# Exploring a minibinder for ClpS

The target is the ATP-dependent Clp protease adapter protein ClpS from Cyanobacteriota.

Target sequence: MSVETLEKRSVVRKPAPRYRVLLHNDDFNTMEYVVQVLIQTVAGMTQPQAVSIMMEAHTNGMALVITCAQEHAEFYCETLKNHGLSSTIEPDE

Starting minibinder: SNNLTPEERREATKKSVSESLEIAAEFGADLLRKGKITPKKFQKDIKKIARLLLSWAVSREMLREVIEDQMKEKADDPEYNIALKALKAQL

The two are predicted to dock like this:
Amino acid sequence: MSVETLEKRSVVRKPAPRYRVLLHNDDFNTMEYVVQVLIQTVAGMTQPQAVSIMMEAHTNGMALVITCAQEHAEFYCETLKNHGLSSTIEPDE
Amino acid sequence: SNNLTPEERREATKKSVSESLEIAAEFGADLLRKGKITPKKFQKDIKKIARLLLSWAVSREMLREVIEDQMKEKADDPEYNIALKALKAQL
């Protein structure tokens, strides 16, 4: 990355800090419930998308739910946790 | 939304179940290919996936139909077909 590229990027106007909402595997909730909560919580989430997220968390321990602005990420994470799911957020670099 | 005829709703449900099945079966197939799942864990997961898909399907017959169609489409993928056969056995 050139110095000019870094300088241009560093003065870029509206850095919209983005956060990754993560779902962690749990053994307490049924697959049906996890999918249901994802669909209810995340606007526009489809049934196949929720299945994919649930299967990845089940198989690999963790899955990306959505990347969004910090305020929305905090809301999603809190909502998932209020429904008994295991969720965290982290900056999307 | 909810302005679909009963036939259109059935087809939309079938499409969604089919897409969900494809995703779940691919995860199962991948674990089999990588040797990252025991037979016991595999069967336990298959039971849970079958229950999930049945909760959305109009009938066991619809789910069986969807599974059989995908077995034909993926006939040359043995791990995928092992997962589909295991799911079919739950019906």
């Amino acid at each position: 990355m050139s110095v000019e590229t870094l300088e241009k990027r560093s003065v870029v106007r509206k850095p919209a800090p983005r956060y990754r909402v993560l779902l962690h595997n749990d053994d307490f909730n049924t697959m049906e419930y996890v999918v249901q909560v994802l669909i209810q919580t995340v606007a526009g989430m489809t049934q196949p998308q929720a299945v994919s997220i649930m299967m990845e968390a089940h198989t690999n321990g963790m899955a990306l739910v959505i990347t969004c602005a910090q305020e929305h990420a905090e809301f999603y994470c809190e909502t998932l946790k209020n429904h008994g799911l295991s969720s965290t957020i982290e900056p999307d670099e | 939304s909810n302005n679909l005829t009963p036939e259109e709703r059935r087809e939309a449900t079938k499409k969604s179940v089919s897409e969900s099945l494809e995703i779940a079966a691919e995860f199962g197939a991948d674990l089999l290919r990588k040797g990252k799942i025991t037979p016991k864990k595999f069967q336990k997961d298959i039971k849970k996936i079958a229950r999930l898909l049945l909760s959305w399907a109009v009938s066991r017959e619809m789910l069986r139909e969807v599974i059989e169609d995908q077995m034909k489409e993926k006939a040359d993928d043995p791990e995928y077909n092992i997962a589909l056969k295991a799911l079919k056995a739950q019906l």

All structures and binding outcomes here are computational predictions, and none has been measured.

## p.Trp56Asp/p.Val58Glu

What do two acidic substitutions do to the starting binder? Predicted affinity falls sharply. The binder's Trp56, in helix 2, rests against target Val35, Gln47 and Val51, while its loop residue Val58 makes no lasting contact. The variant cannot be placed reliably on ClpS. Trading a large ring for a small charge beside two valines is the likelier cause, though the substitutions are not tested separately.

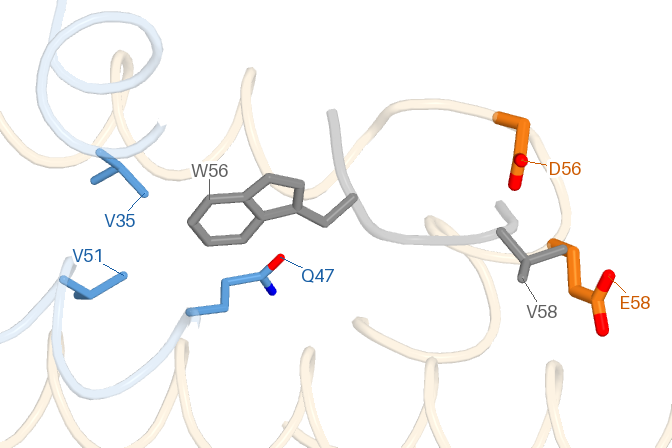
p.Trp56Asp/p.Val58Glu overlaid on the earlier pose near target Val35, Gln47 and Val51, with old side chains gray, new ones orange and target residues blue. Throughout, dashed lines are the polar contacts of just the one model drawn; the text follows the consensus of the predictions, so the two can differ.

## p.Leu52Arg

Can arginine stand in for Leu52 in binder helix 2? The variant is a far poorer predicted binder. Leucine lies against target Met31 and Glu32, and with arginine no dependable binding mode emerges. Although a positive charge might pair with Glu32, the position seems to need compact, nonpolar packing.

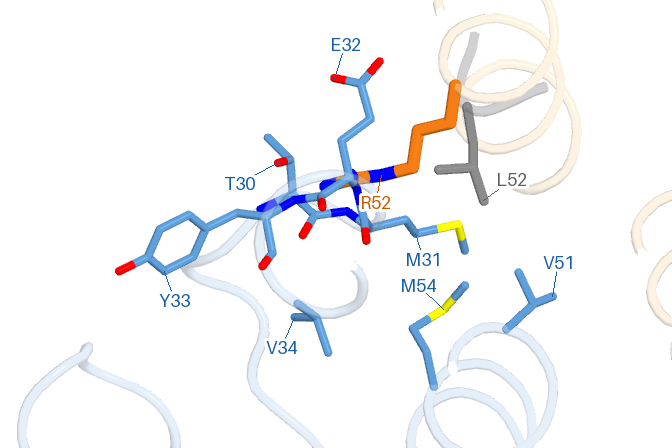
p.Leu52Arg overlaid on the earlier pose, with target residues including Met31 and Glu32.

## p.Ala24Gly/p.Leu31Phe

How does binder helix 1 take a glycine and a phenylalanine? The predicted effect is strongly negative. Ala24's light touch on target Met55 disappears, while Phe31 meets target Thr59 as leucine did. Binder Ile49 also loses target Met31. Glycine may loosen the helix, or the ring may shift the fit.

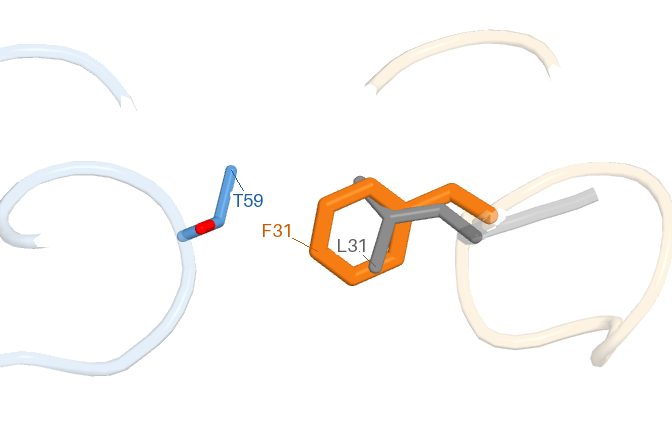
p.Leu31Phe with target Thr59.

## p.Asp45Asn

Does the charge on Asp45, in binder helix 2, matter? Its neutral counterpart comes out behind in the prediction. Aspartate both hydrogen-bonds to target His58 and nestles against it. Asparagine keeps only the hydrogen bond, and binder Lys41 loses its own bond to His58. The carboxylate may organize this small polar network.

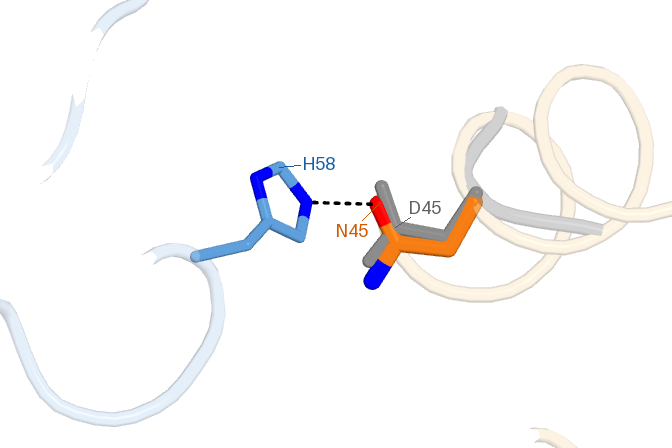
p.Asp45Asn with target His58.

## p.Asp45His

What about histidine at the same position? This is predicted to diminish binding greatly. Where aspartate engaged target His58, the model now gives no trustworthy arrangement of the complex. A bulkier ring without the negative charge probably makes a poor partner.

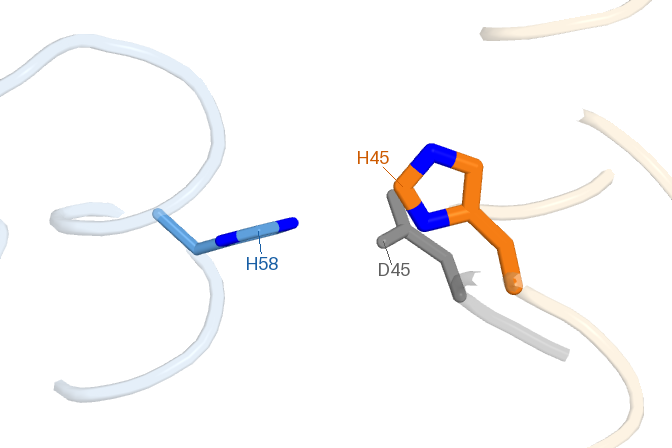
p.Asp45His with target His58.

## p.Val17Thr/p.Phe27Trp

Do a hydroxyl and a larger ring suit binder helix 1? The pair comes out far behind in the prediction. Thr17 gives up valine's faint contact with target Gln47. Phe27 lay across target Met55, Glu56 and Thr59, whereas tryptophan touches Met55 and His58 and hydrogen-bonds to Thr59. Binder Ser20 gains a bond to target Gln47, but binder Ile49 loses target Met31. Extra hydrogen bonds apparently do not compensate for disturbed packing.

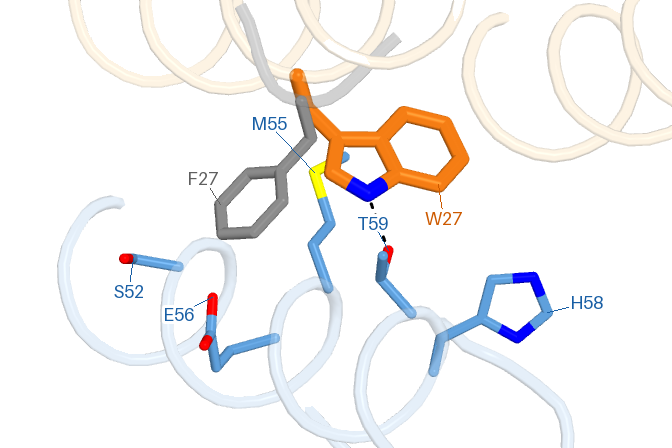
p.Phe27Trp with target residues including Met55, Glu56, His58 and Thr59.

## p.Ser20Gly/p.Asp45Ala

What happens when a side chain on each binder helix is trimmed? Predicted affinity drops steeply, and the docking becomes uncertain. Ser20 had touched target Val51, and Asp45 had bonded to target His58. Alanine cannot make that bond and glycine favors helices poorly, so either could contribute.

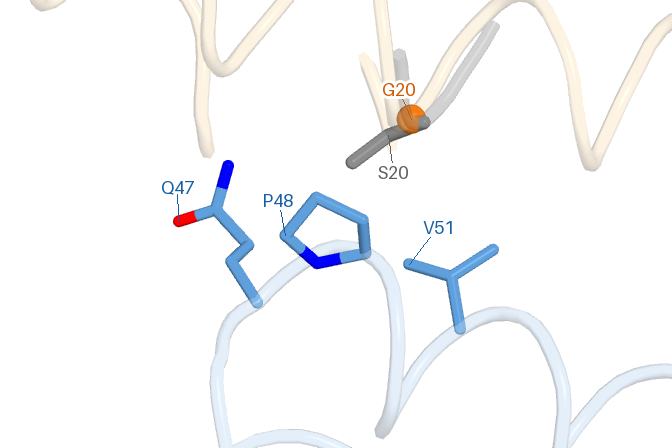
p.Ser20Gly overlaid on the earlier pose near target Gln47, Pro48 and Val51.

## p.Ile23Trp/p.Leu52His

Can rings replace two of the binder's branched side chains? The result is a much poorer predicted binder, with no reliable placement. Ile23, in helix 1, fitted against target Pro48, Val51 and Ser52, and Leu52 against target Met31 and Glu32. Tryptophan may crowd the first patch, and histidine may be too polar for the second.

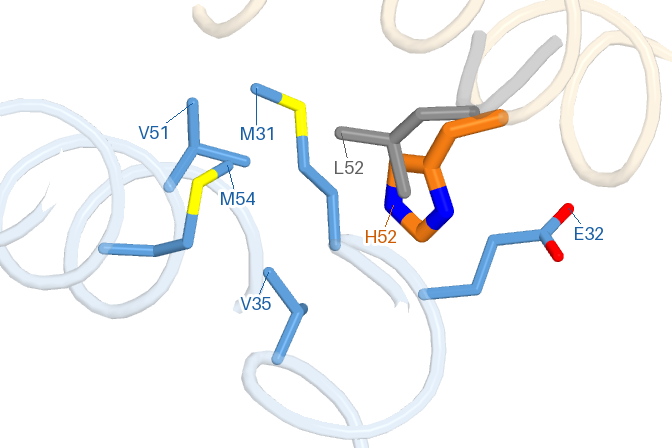
p.Leu52His overlaid on the earlier pose, with target residues including Met31, Glu32 and Val35.

## p.Glu26Asp/p.Ser55Val

How do substitutions at the margins of the interface fare? Predicted affinity is essentially unchanged, and the starting design remains the current lead. Binder position 26 stays clear of ClpS, and Val55 drops serine's glancing contact with target Glu32. Binder Leu52 and Trp56 gain target Val35 and Ile39, respectively, while binder Asp45 and Ile49 lose packing with target His58 and Met55. These shifts may cancel out.

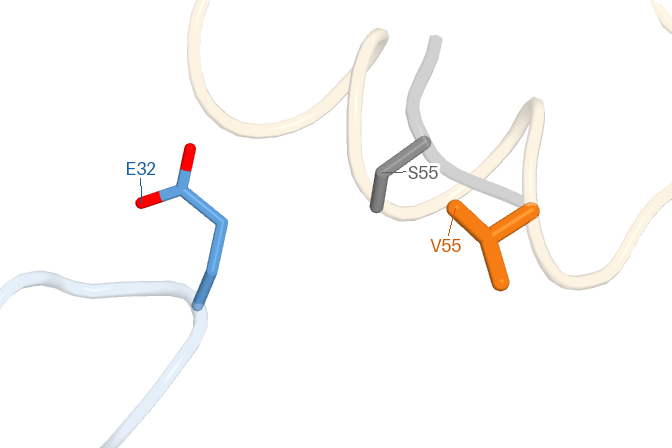
p.Ser55Val with target Glu32.

## p.Ile23Thr

Is threonine enough at binder position 23? The prediction puts it far behind. It retains isoleucine's contacts with target Val51 and Ser52 but no longer reaches Pro48. Both residues are branched, which suggests that isoleucine's extra length and nonpolar surface are what count.

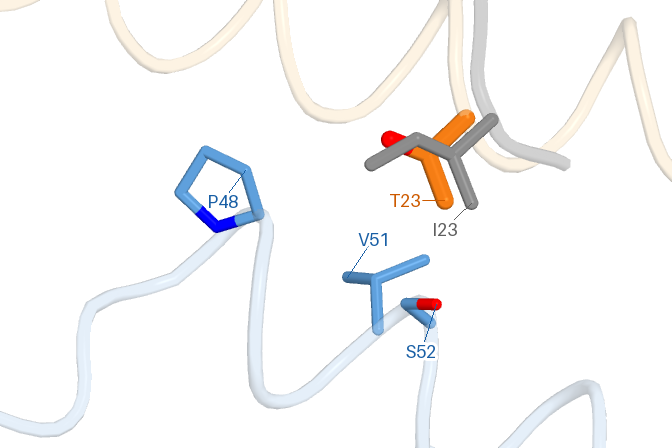
p.Ile23Thr with target Pro48, Val51 and Ser52.

## p.Ser20Glu/p.Asp45Leu

What if the binder gains an acid at position 20 and loses one at 45? The predicted effect is severely negative, leaving no credible model of the complex. Glutamate puts bulk and charge where serine met target Val51, and leucine cannot reproduce aspartate's bond to target His58. Their shares of the loss are unknown.

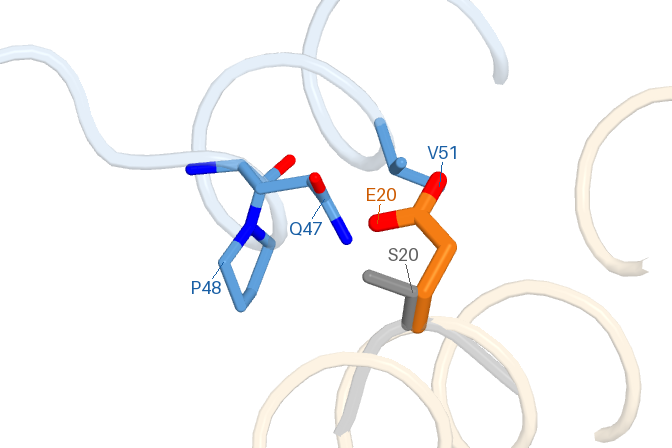
p.Ser20Glu overlaid on the earlier pose near target Gln47, Pro48 and Val51.

## p.Gly28Met

What does a side chain at Gly28, in binder helix 1, do? It is predicted to boost binding, and this variant becomes the current lead. Glycine made no consistent contact. Methionine only grazes target Met55, but binder Ala24 now settles against that same residue. The benefit may be indirect, with methionine steadying the helix or filling space beside the interface.

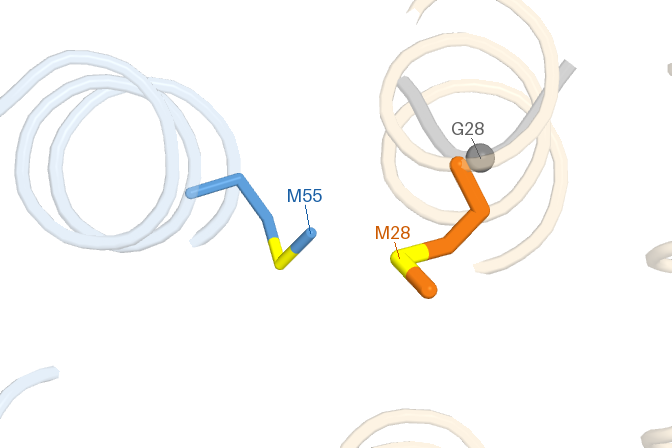
p.Gly28Met with target Met55.

## p.Ile23Ser/p.Phe27Trp

How does the current lead respond to a serine and a tryptophan in helix 1? Predicted affinity falls a long way. Ser23 still touches target Val51 and Ser52, but swaps isoleucine's packing against Pro48 for a bond to its backbone. Trp27 keeps target Met55 and Glu56, loses Thr59 and bonds to Ser52. Binder Ser20 gains a bond to target Gln47, while binder Ala24 leaves target Met55. Again, new hydrogen bonds seem a poor exchange for nonpolar fit.

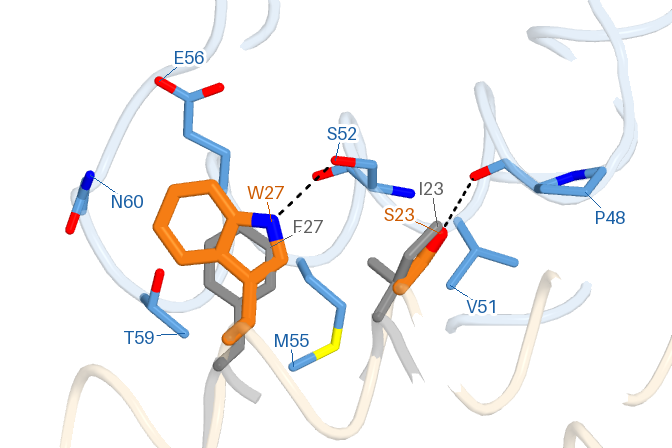
p.Ile23Ser/p.Phe27Trp with target residues including Pro48, Val51, Ser52, Met55, Glu56 and Thr59.

## p.Glu26Asp/p.Trp56Phe

What comes of shortening the binder's Glu26 and shrinking its Trp56 ring? The variant is a better predicted binder, and both substitutions join Met28 in the current lead. Position 26 still faces no partner. Phe56 preserves the contacts with target Val35, Gln47 and Val51, shedding a hydrogen bond that tryptophan made to Gln47 in the previous lead. The smaller ring may fit more comfortably, but the contacts do not explain the gain, and neither substitution is tested alone.

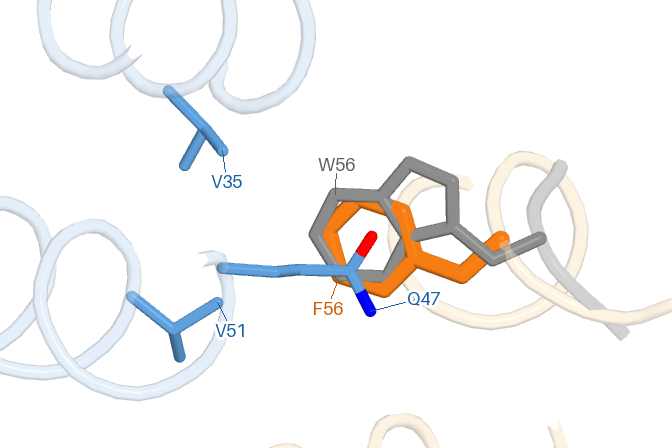
p.Trp56Phe with target Val35, Gln47 and Val51.

## p.Phe27Tyr/p.Ile49Leu

Do two conservative binder substitutions shift the balance? The predicted effect is about neutral, so the current lead stays. Tyr27 keeps phenylalanine's contacts with target Met55, Glu56 and Thr59 and adds a hydrogen bond to Glu56. Leu49, in helix 2, meets target Met31 and Met55 as isoleucine did. Binder Ala24 loses target Met55, perhaps offsetting the new bond.

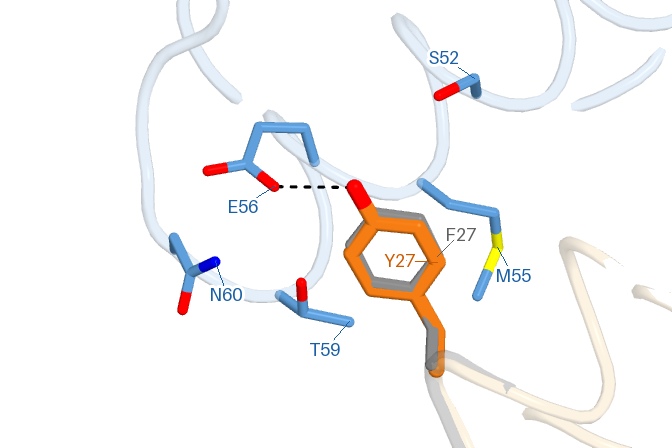
p.Phe27Tyr with target residues including Met55, Glu56 and Thr59.

## p.Leu52Glu

Can binder position 52 accept a negative charge? Predicted affinity plunges, and no convincing complex forms in the model. In the current lead, leucine contacts target Met31, Glu32 and Val35. Glutamate could repel Glu32, but arginine also fared badly, so losing the hydrophobic side chain is the simpler explanation.

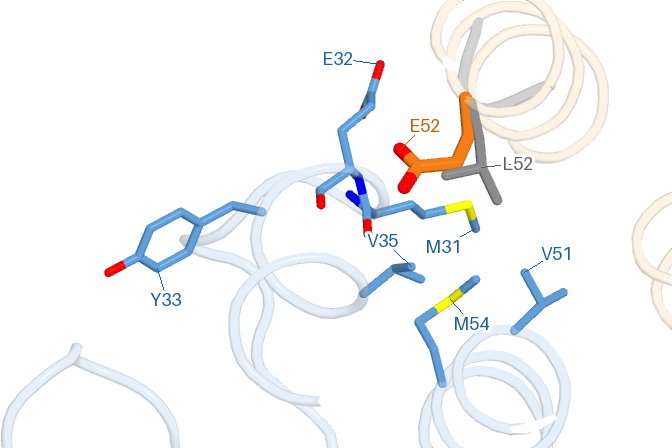
p.Leu52Glu overlaid on the earlier pose, with target residues including Met31, Glu32 and Val35.

## The resulting design

The best design overall carries p.Glu26Asp/p.Gly28Met/p.Trp56Phe. It is a far better predicted binder than the starting design, with a confidently modelled interface.

Final sequence: SNNLTPEERREATKKSVSESLEIAADFMADLLRKGKITPKKFQKDIKKIARLLLSFAVSREMLREVIEDQMKEKADDPEYNIALKALKAQL

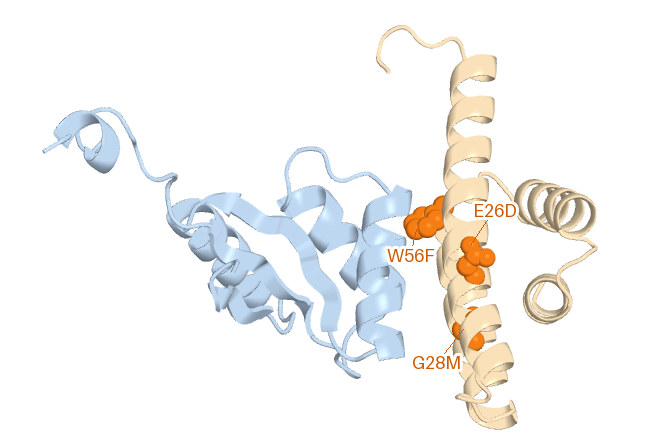
The final complex, with the target pale blue, the binder pale orange and side chains that differ from the start as orange spheres.

## What ClpS wants from a binder

The predictions favor two binder helices that present well-sized nonpolar side chains to the target's helices. On helix 1, that means Ile23 against target Pro48, Val51 and Ser52, and Phe27 across target Met55, Glu56 and Thr59. Methionine is preferred to glycine at binder position 28, with Ala24 resting on target Met55. On helix 2, Leu52 covers target Met31, Glu32 and Val35, Ile49 spans target Met31 and Met55, and an aromatic ring at 56, phenylalanine in the best design, meets target Val35, Gln47 and Val51. Binder Tyr27 and Leu49 are tolerated together.

The favored polar anchor is binder Asp45, which joins Lys41 in bonding to target His58. Binder Ser16 adds a bond to target Gln47, though it is never varied.

The predictions argue against a charge at binder position 52, a small polar residue at 23, or replacing Asp45. Tryptophan at 27, aspartate at 56 and replacements for Ser20 also look risky, although each appears only alongside another substitution. On this surface, added hydrogen bonds are not predicted to make up for lost packing.